Changing an antibody Fv against a DUF433 domain-containing protein

The target, a bacterial DUF433 domain-containing protein: MDWRDHIETMPDRMMGKPVLKGTRLTVEIILDWLAAGWSEADLFENYPSLTPDGLRAIYAFASEAVHDRAMAA

The starting Fv, numbered sequentially along each chain: VH: QVQLQESGPGLVKPSQTLSLSCTVSGGSVSARGYEWSWIRQYPGKGLEWIGYILRKDKTEYNPSLKSRITISQHTSENQFSLKLNSVTVADTAVYYCARHRLLDGEYEAFDIWGQGTMVTVSS VL: QSVLTQPPSASGSPGQSVTISCTGTSSDSASKHFVSWYQHHPGKAPKLIISEDSKRPSGVPDRFSGSKSGNTASLTVSGLQAEDEAEYYCSSYDNHLRWVFGGGTKLTVL

In silico complex, binder last:
Amino acid sequence: MDWRDHIETMPDRMMGKPVLKGTRLTVEIILDWLAAGWSEADLFENYPSLTPDGLRAIYAFASEAVHDRAMAA
Amino acid sequence: QVQLQESGPGLVKPSQTLSLSCTVSGGSVSARGYEWSWIRQYPGKGLEWIGYILRKDKTEYNPSLKSRITISQHTSENQFSLKLNSVTVADTAVYYCARHRLLDGEYEAFDIWGQGTMVTVSS
Amino acid sequence: QSVLTQPPSASGSPGQSVTISCTGTSSDSASKHFVSWYQHHPGKAPKLIISEDSKRPSGVPDRFSGSKSGNTASLTVSGLQAEDEAEYYCSSYDNHLRWVFGGGTKLTVL
Repeated sequence: MDWRDHIETMPDRMMGKPVLKGTRLTVEIILDWLAAGWSEADLFENYPSLTPDGLRAIYAFASEAVHDRAMAA
Repeated sequence: QVQLQESGPGLVKPSQTLSLSCTVSGGSVSARGYEWSWIRQYPGKGLEWIGYILRKDKTEYNPSLKSRITISQHTSENQFSLKLNSVTVADTAVYYCARHRLLDGEYEAFDIWGQGTMVTVSS
Repeated sequence: QSVLTQPPSASGSPGQSVTISCTGTSSDSASKHFVSWYQHHPGKAPKLIISEDSKRPSGVPDRFSGSKSGNTASLTVSGLQAEDEAEYYCSSYDNHLRWVFGGGTKLTVL
């Protein structure tokens, strides 16, 4: 999965946070809902702009971010 | 245009359950992308968020009140409700219902409020 | 749990500007999430005046402005008018998507 096909950063929007392309839906808010106990089904029900591929891209983005932080140490 | 109106008894005795309803007009309580909240203000104090409900009975509550709260949707009446158990004088407040949006990051604020209903907890 | 700290009071003369601060006190505070501001006249419903740190909803006068720097959000009311005398609350949410309000600021127009 190449998350770069699905996720973008815009310096002047959403405080520069990573978002799903073409939306204002941040990677962070989706992960925060999951951490709060929402299921993937709950996310799809409440966020029509979220697709299964978009969600997989969010996981791939987070995995790379964790890897990059560990390698920087 | 969506409007919210609180209803319920204005007086509740200590140890009883406070029950309030919020009627939604000009829209649907079950509409996707909205959270429906209860918020209160004790006279002379600030606003306190109580909790919200979304579709399919997904709820989140203020941790300080969680053990006493139930928020429910009543789709056939286009309402959502608050039950607060074991009330004390400290639960005397103006209770508001309010809406905020779960859009693609926009309108994450309480954009529509009811007029409020005063609830007094007294013997 | 996030805490939002506001000064309990603020004042200004008609035509002046007043700035009200809202400072987060935890790691999941105002620096990480959008802040909104509400105007509350006693006996009426609270009214949203600023969303997403700085956006004004339709119908809110442009003399109300919002900004955020680091962990502190600010509401500025310029050209003060008597009707601006009210309570002002900031609000945000935490990483568990639970809402919190600041303690409120009573603005007096002298």

All structures and binding effects here are computed predictions, not measurements.

Design 1. Q: The parent, meaning the best design so far, is the starting Fv. Its heavy-chain L102, in CDR-H3, packs against target N46 and Y47. True or false: with L102→Y, predicted binding falls below the parent's. A: True, it is predicted to bind less well. No reliable pose emerges, so the new contacts are unknown. Tyrosine's rigid ring may be too bulky for the space leucine fills.

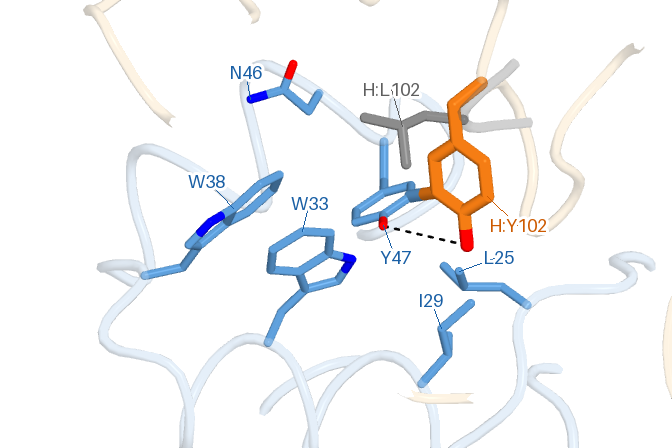
Heavy-chain L102→Y near target W33, W38, N46 and Y47, with the old side chain gray, the new one orange and target residues blue. Dashes in these pictures mark polar contacts in a single prediction; only those that persist from model to model count as bonds in the text.

Design 2. Q: Light-chain F34, in CDR-L1, rests on target M14 and M15, while light-chain D53, in CDR-L2, grazes M15. Tag the prediction for F34→L/D53→W: better, worse or tie. A: Worse. The model cannot place this variant with confidence. Losing an aromatic ring beside the methionines could hurt, as could adding a large tryptophan, but the pair cannot separate these effects.

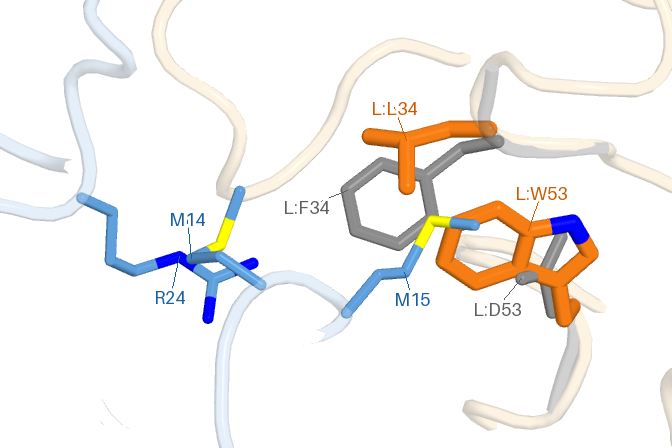
Light-chain F34→L/D53→W, laid onto the parent's pose, with target M14, M15 and R24.

Design 3. Q: Heavy-chain E35, in CDR-H1, just reaches target W33, and the backbone of light-chain K32, in CDR-L1, hydrogen-bonds to target K17. Is heavy-chain E35→L/light-chain K32→R predicted to bind tighter or looser than the parent? A: Tighter, and it becomes the parent. L35 packs against target W33, while light-chain R32 keeps the backbone bond and adds a salt bridge to target E28. Heavy-chain G33 gains a backbone hydrogen bond to target N46, heavy-chain R32 and R55 now pack on target E45, and heavy-chain R32 loses its bond to that residue's backbone. Leucine plausibly suits a tryptophan face better than a charge does, and arginine reaches farther than lysine, though neither change is tested alone.

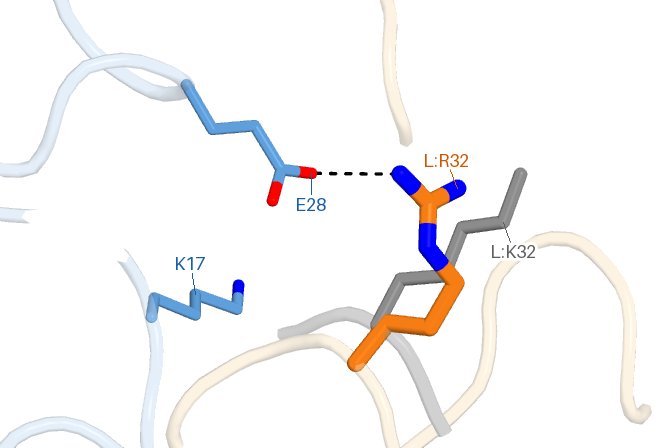
Light-chain K32→R with target K17 and E28.

Design 4. Q: Heavy-chain R32, in CDR-H1, lies against target E45, and light-chain F34 against target M14 and M15. True or false: heavy-chain R32→G/light-chain F34→L is predicted to bind less well than the parent. A: True, and by a large margin. No dependable pose is found. Trimming side chains at two separate patches probably removes too much support at once.

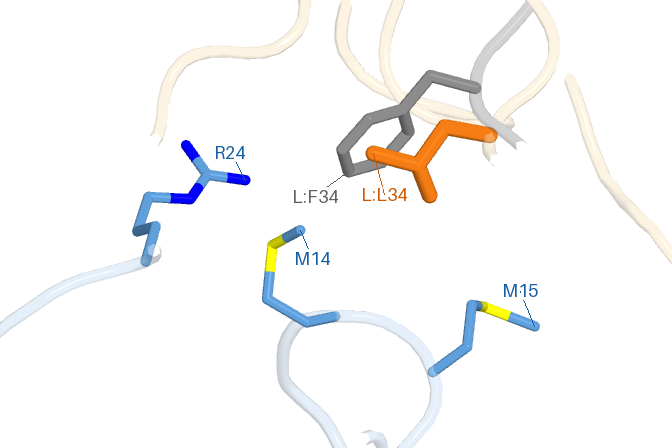
Light-chain F34→L with target M14, M15 and R24.

Design 5. Q: Light-chain F34 covers both target M14 and M15. Is the prediction for F34→I better, worse or a tie? A: Worse. Isoleucine keeps M14 but loses M15. Since it is also hydrophobic, the likely difference is shape: a broad, flat ring can span two methionines where a shorter, branched side chain does not.

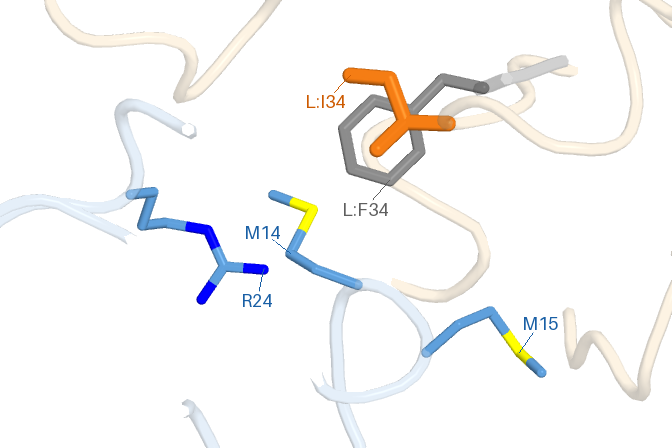
Light-chain F34→I beside target M14, M15 and R24.

Design 6. Q: Heavy-chain R55, in CDR-H2, packs against target E45 and forms a salt bridge with it. Relative to the parent, is R55→H a tighter or a looser binder in the model? A: Neither; predicted affinity is about the same, so the parent stays. Histidine only brushes E45, and heavy-chain K56 also loses its salt bridge there. These ion pairs seem to add little, perhaps because water competes for the charges.

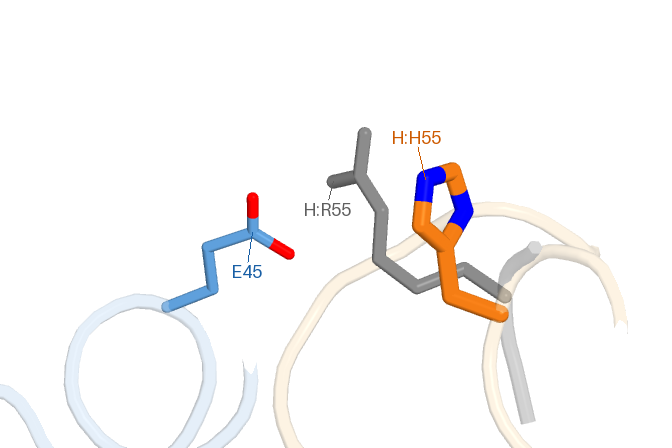
Heavy-chain R55→H with target E45.

Design 7. Q: In CDR-H3, heavy-chain L102 sits against target W33, W38 and Y47. Heavy-chain D104 hydrogen-bonds to target S49 and, through its backbone, to target R24. True or false: L102→I/D104→N lowers predicted binding. A: True. I102 retains only W38, N104 merely grazes target R24 and L25, and heavy-chain R55 stops packing on target E45. Isoleucine branches nearer the backbone and may fit the aromatic cluster poorly, but the lost hydrogen bonds could also contribute.

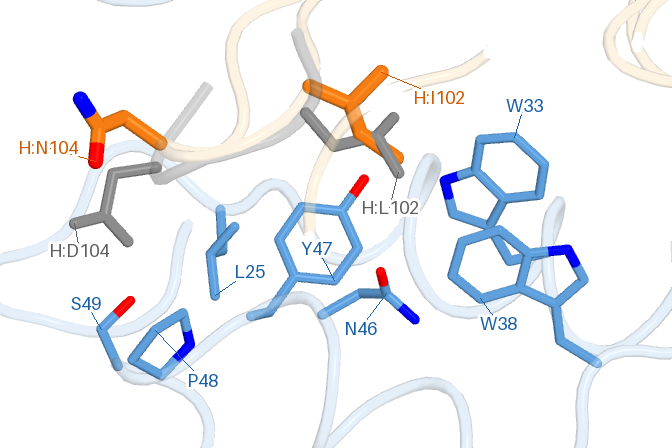
Heavy-chain L102→I/D104→N with target W33, W38, Y47 and S49.

Design 8. Q: Heavy-chain L35 packs against target W33, and heavy-chain G105, in CDR-H3, lightly touches target R24 and L25. Tag the prediction for L35→Y/G105→Q: better, worse or tie. A: Worse. The pose shifts: Y35 packs on and hydrogen-bonds to target N46, while Q105 finds no steady partner. Heavy-chain R32 trades packing on target E45 for a bond to the backbone of target F44, heavy-chain G33 loses its bond to N46, and heavy-chain Y52 leaves W33. Tyrosine's bulk may displace the binder, although the glutamine could share responsibility.

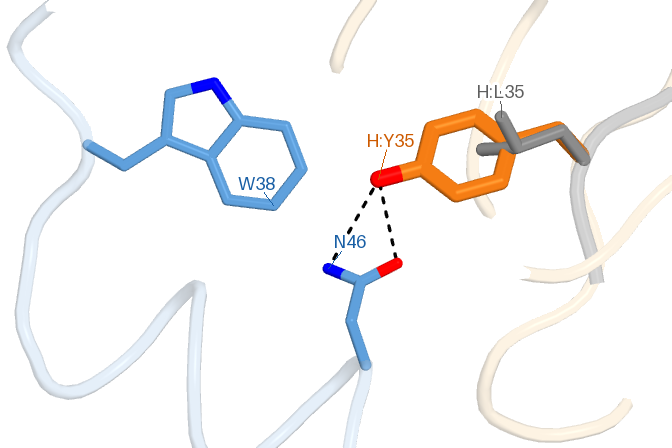
Heavy-chain L35→Y with target W38 and N46, the parent laid onto the new pose.

Design 9. Q: Heavy-chain E60, in CDR-H2, has no steady contact with the target. Is E60→Q expected to bind tighter or looser than the parent? A: Tighter, and the change is carried forward. Q60 only skims target A36, which hardly explains the gain. Removing a negative charge may help near a target surface rich in acidic residues.

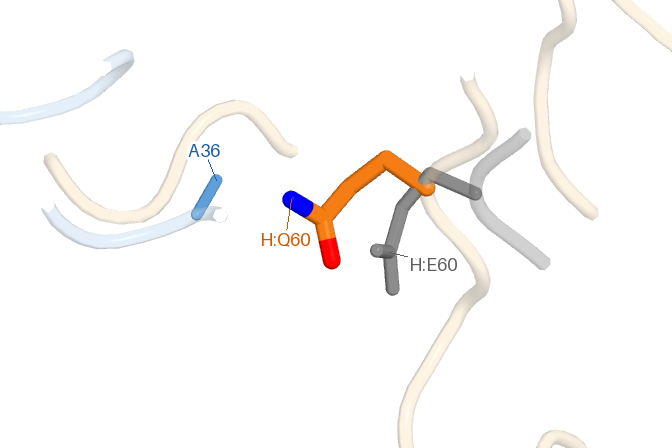
Heavy-chain E60→Q with target A36.

Design 10. Q: Heavy-chain L103, in CDR-H3, likewise lacks a steady target contact. True or false: with L103→R, the Fv is predicted to bind less well than the parent. A: True. Arginine finds no steady partner either, and heavy-chain K58 even gains a hydrogen bond to the backbone of target G37. The contacts do not account for this loss.

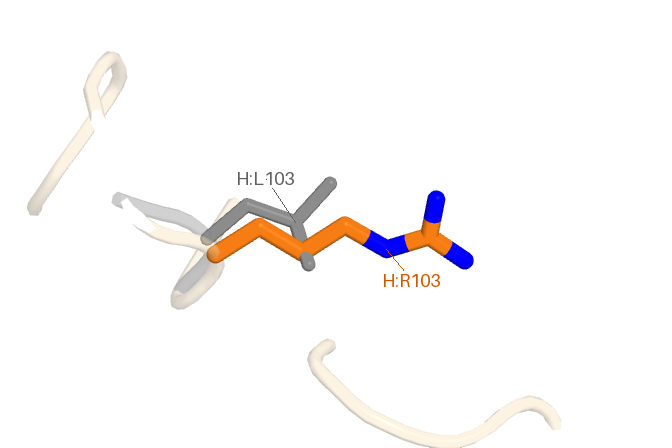
Heavy-chain L103→R, with no target residue near enough to draw.

Design 11. Q: Light-chain F34 still lies across target M14 and M15. Is the prediction for F34→L on its own better, worse or a tie? A: Worse. Leucine keeps just a faint contact with M14, and heavy-chain L35 comes off target W33. Both aliphatic replacements now fall short when tested alone, which suggests that this patch needs the ring's breadth.

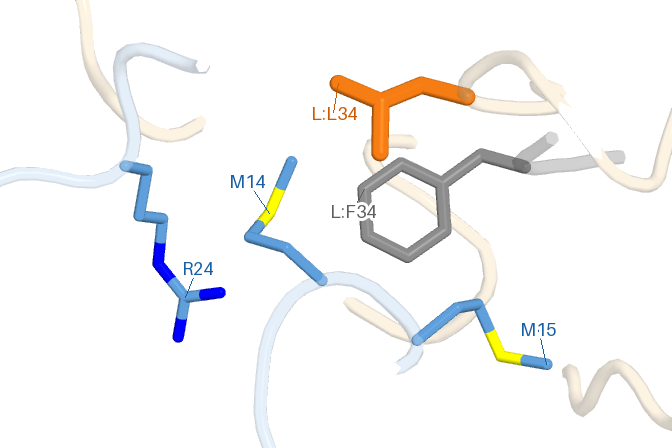
Light-chain F34→L near target M14, M15 and R24.

Design 12. Q: Heavy-chain R55 forms a salt bridge with target E45, and heavy-chain G105 grazes target R24. Is R55→S/G105→E a tighter or a looser binder in the model? A: Neither; predicted affinity roughly matches the parent's, and the parent stays. S55 has no steady contact, and E105 still only grazes R24. Heavy-chain K58, L103 and D104 gain packing on target W38, I29 and Y47 respectively, while heavy-chain L35 loses target W33 and heavy-chain L102 loses W38. These exchanges may cancel, and the R55 salt bridge again looks dispensable.

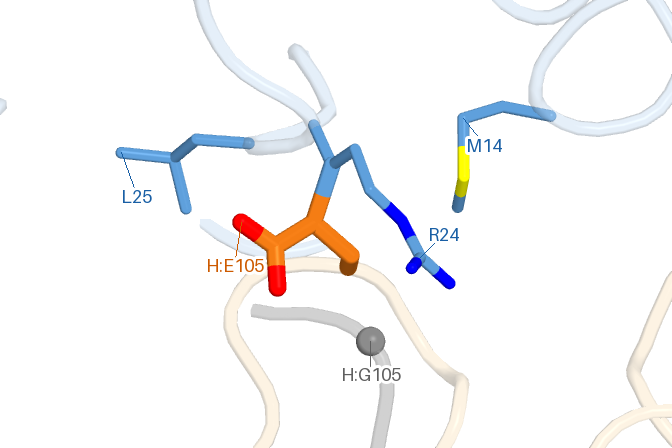
Heavy-chain G105→E with target M14, R24 and L25, the parent laid onto the new pose.

Design 13. Q: In CDR-L3, light-chain Y93 packs against target I29, and light-chain L97 against target D32 and W33. True or false: with Y93→L/L97→M, predicted binding falls below the parent's. A: False; it is predicted to bind better and becomes the parent. L93 makes no steady contact, but M97 spreads over target I29, D32, W33 and A36. Heavy-chain L35 and Y52 gain packing and a hydrogen bond, respectively, with target W38. Heavy-chain L54 reaches target D42, while heavy-chain D104 loses its bond to target S49. Flexible methionine may follow the helix surface in room vacated by tyrosine, so the credit belongs to the pair.

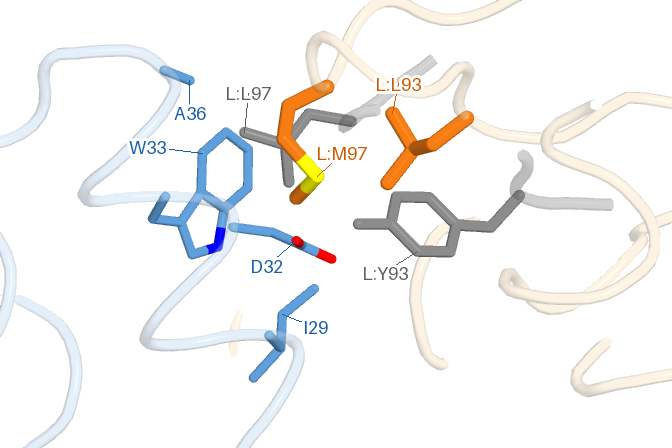
Light-chain Y93→L/L97→M with target I29, D32, W33 and A36.

Design 14. Q: Heavy-chain Y34, in CDR-H1, brushes target N46, and heavy-chain L103 now rests on target Y47 and P48. Tag the prediction for Y34→F/L103→R: better, worse or tie. A: Tie, so neither change is kept. F34 brushes N46 just as tyrosine does, R103 has no steady contact, and heavy-chain D104 regains its bond to target S49. That bond may offset the lost packing, and the tyrosine hydroxyl appears to matter little.

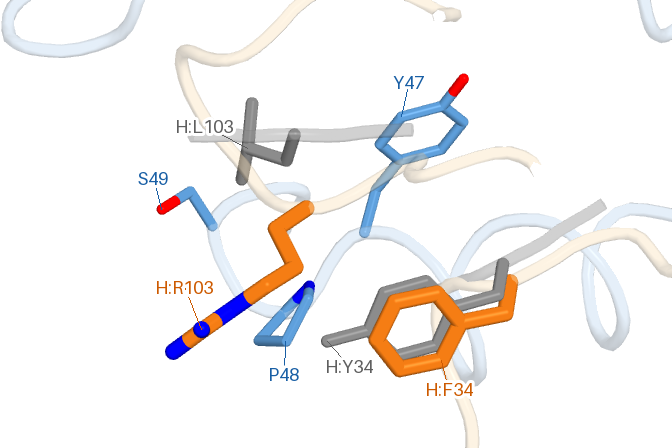
Heavy-chain Y34→F/L103→R with target Y47, P48 and S49.

Design 15. Q: Heavy-chain R32 packs against target E45. Is R32→G alone predicted to bind tighter or looser than the parent? A: Looser. Glycine only skims target E45 and N46. Heavy-chain L54 also loses target N46, heavy-chain R55 its salt bridge to E45, and heavy-chain L103 its contact with target P48. The long arginine probably helps seat this side of the interface, whereas glycine offers no side chain and may loosen the loop.

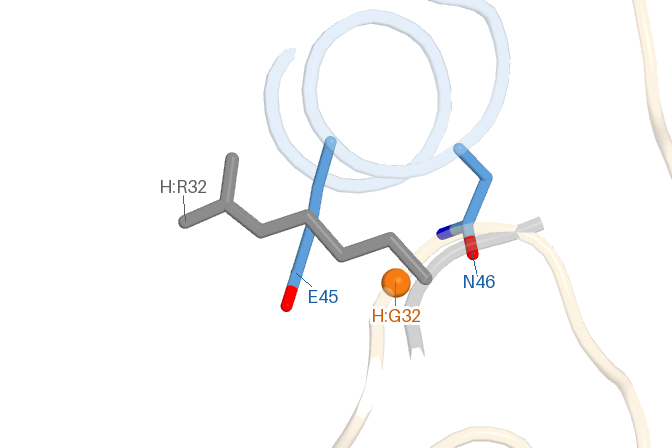
Heavy-chain R32→G with target E45 and N46.

Design 16. Q: Heavy-chain L102 touches target W38, N46 and Y47, and light-chain F34 touches target M14 and M15. True or false: heavy-chain L102→I/light-chain F34→L weakens predicted binding. A: True. I102 loses Y47 and L34 loses M15. Heavy-chain L54 and Y107 leave target N46 and M14 respectively, while heavy-chain D104 gains hydrogen bonds to target S49. These apparently cannot replace the packing. Since F34→L hurts alone, the isoleucine's share is uncertain.

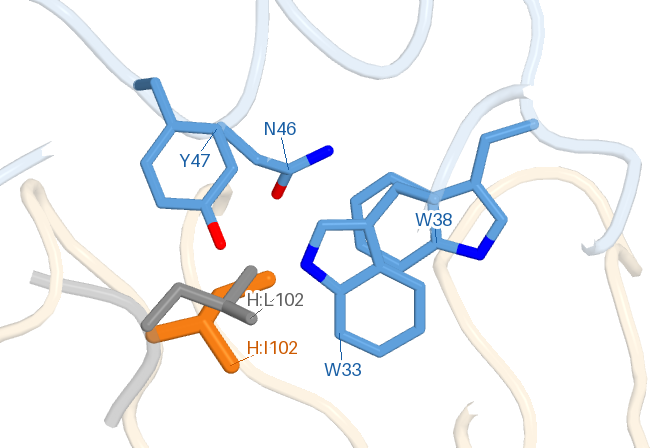
Heavy-chain L102→I with target W33, W38, N46 and Y47.

Design 17. Q: Heavy-chain L103 lies on target Y47 and P48, while heavy-chain E106, also in CDR-H3, has no steady contact. Is the prediction for L103→R/E106→G better, worse or a tie? A: Tie, and the parent stays. R103 keeps P48, G106 has no steady partner, and light-chain F34 slips off target M15 at no evident cost. Arginine's hydrocarbon stem may partly stand in for leucine, but the contacts do not explain why L103→R hurts alone in an earlier parent and ties in both pairings.

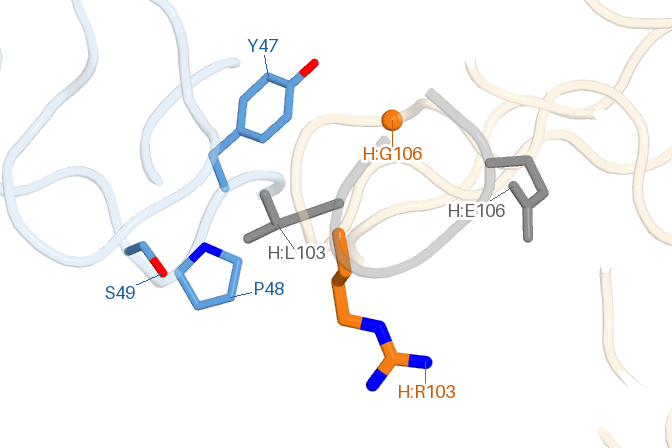
Heavy-chain L103→R/E106→G with target Y47, P48 and S49.

The best overall is design 13, carrying heavy-chain E35→L/E60→Q and light-chain K32→R/Y93→L/L97→M. It is predicted to bind far better than the starting Fv, with a confidently modelled interface.

Its sequence: VH: QVQLQESGPGLVKPSQTLSLSCTVSGGSVSARGYLWSWIRQYPGKGLEWIGYILRKDKTQYNPSLKSRITISQHTSENQFSLKLNSVTVADTAVYYCARHRLLDGEYEAFDIWGQGTMVTVSS VL: QSVLTQPPSASGSPGQSVTISCTGTSSDSASRHFVSWYQHHPGKAPKLIISEDSKRPSGVPDRFSGSKSGNTASLTVSGLQAEDEAEYYCSSLDNHMRWVFGGGTKLTVL

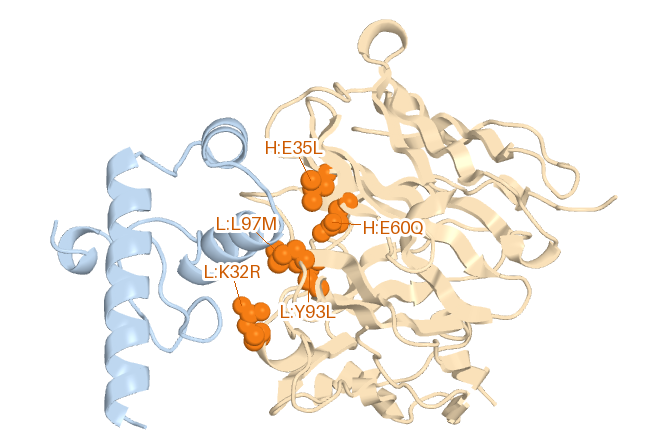
The whole final complex, with the target pale blue, the binder pale orange and side chains that differ from the start as orange spheres.

The predictions favor close hydrophobic packing around target I29, W33, W38 and Y47. Leucines at heavy-chain 35 and 102 and methionine at light-chain 97, paired with leucine at light-chain 93, supply it, supported by heavy-chain Y52, L54 and Y107. Target M14 and M15 are best served by the aromatic ring of light-chain F34.

Around that core, the predictions favor arginine at heavy-chain 32 against target E45, arginine at light-chain 32 bridging to target E28 and D32, and neutral glutamine over glutamate at heavy-chain 60. Heavy-chain K56 and K58 pair with target E45 and D42 but are never varied, and the R55 salt bridge appears optional.

The changes to avoid on these predictions are leucine or isoleucine at light-chain 34, glycine at heavy-chain 32 and tyrosine at heavy-chain 102, while arginine at heavy-chain 103 brings no gain. Tyrosine at heavy-chain 35 and isoleucine at heavy-chain 102 also look unfavorable, though each is seen only alongside another change.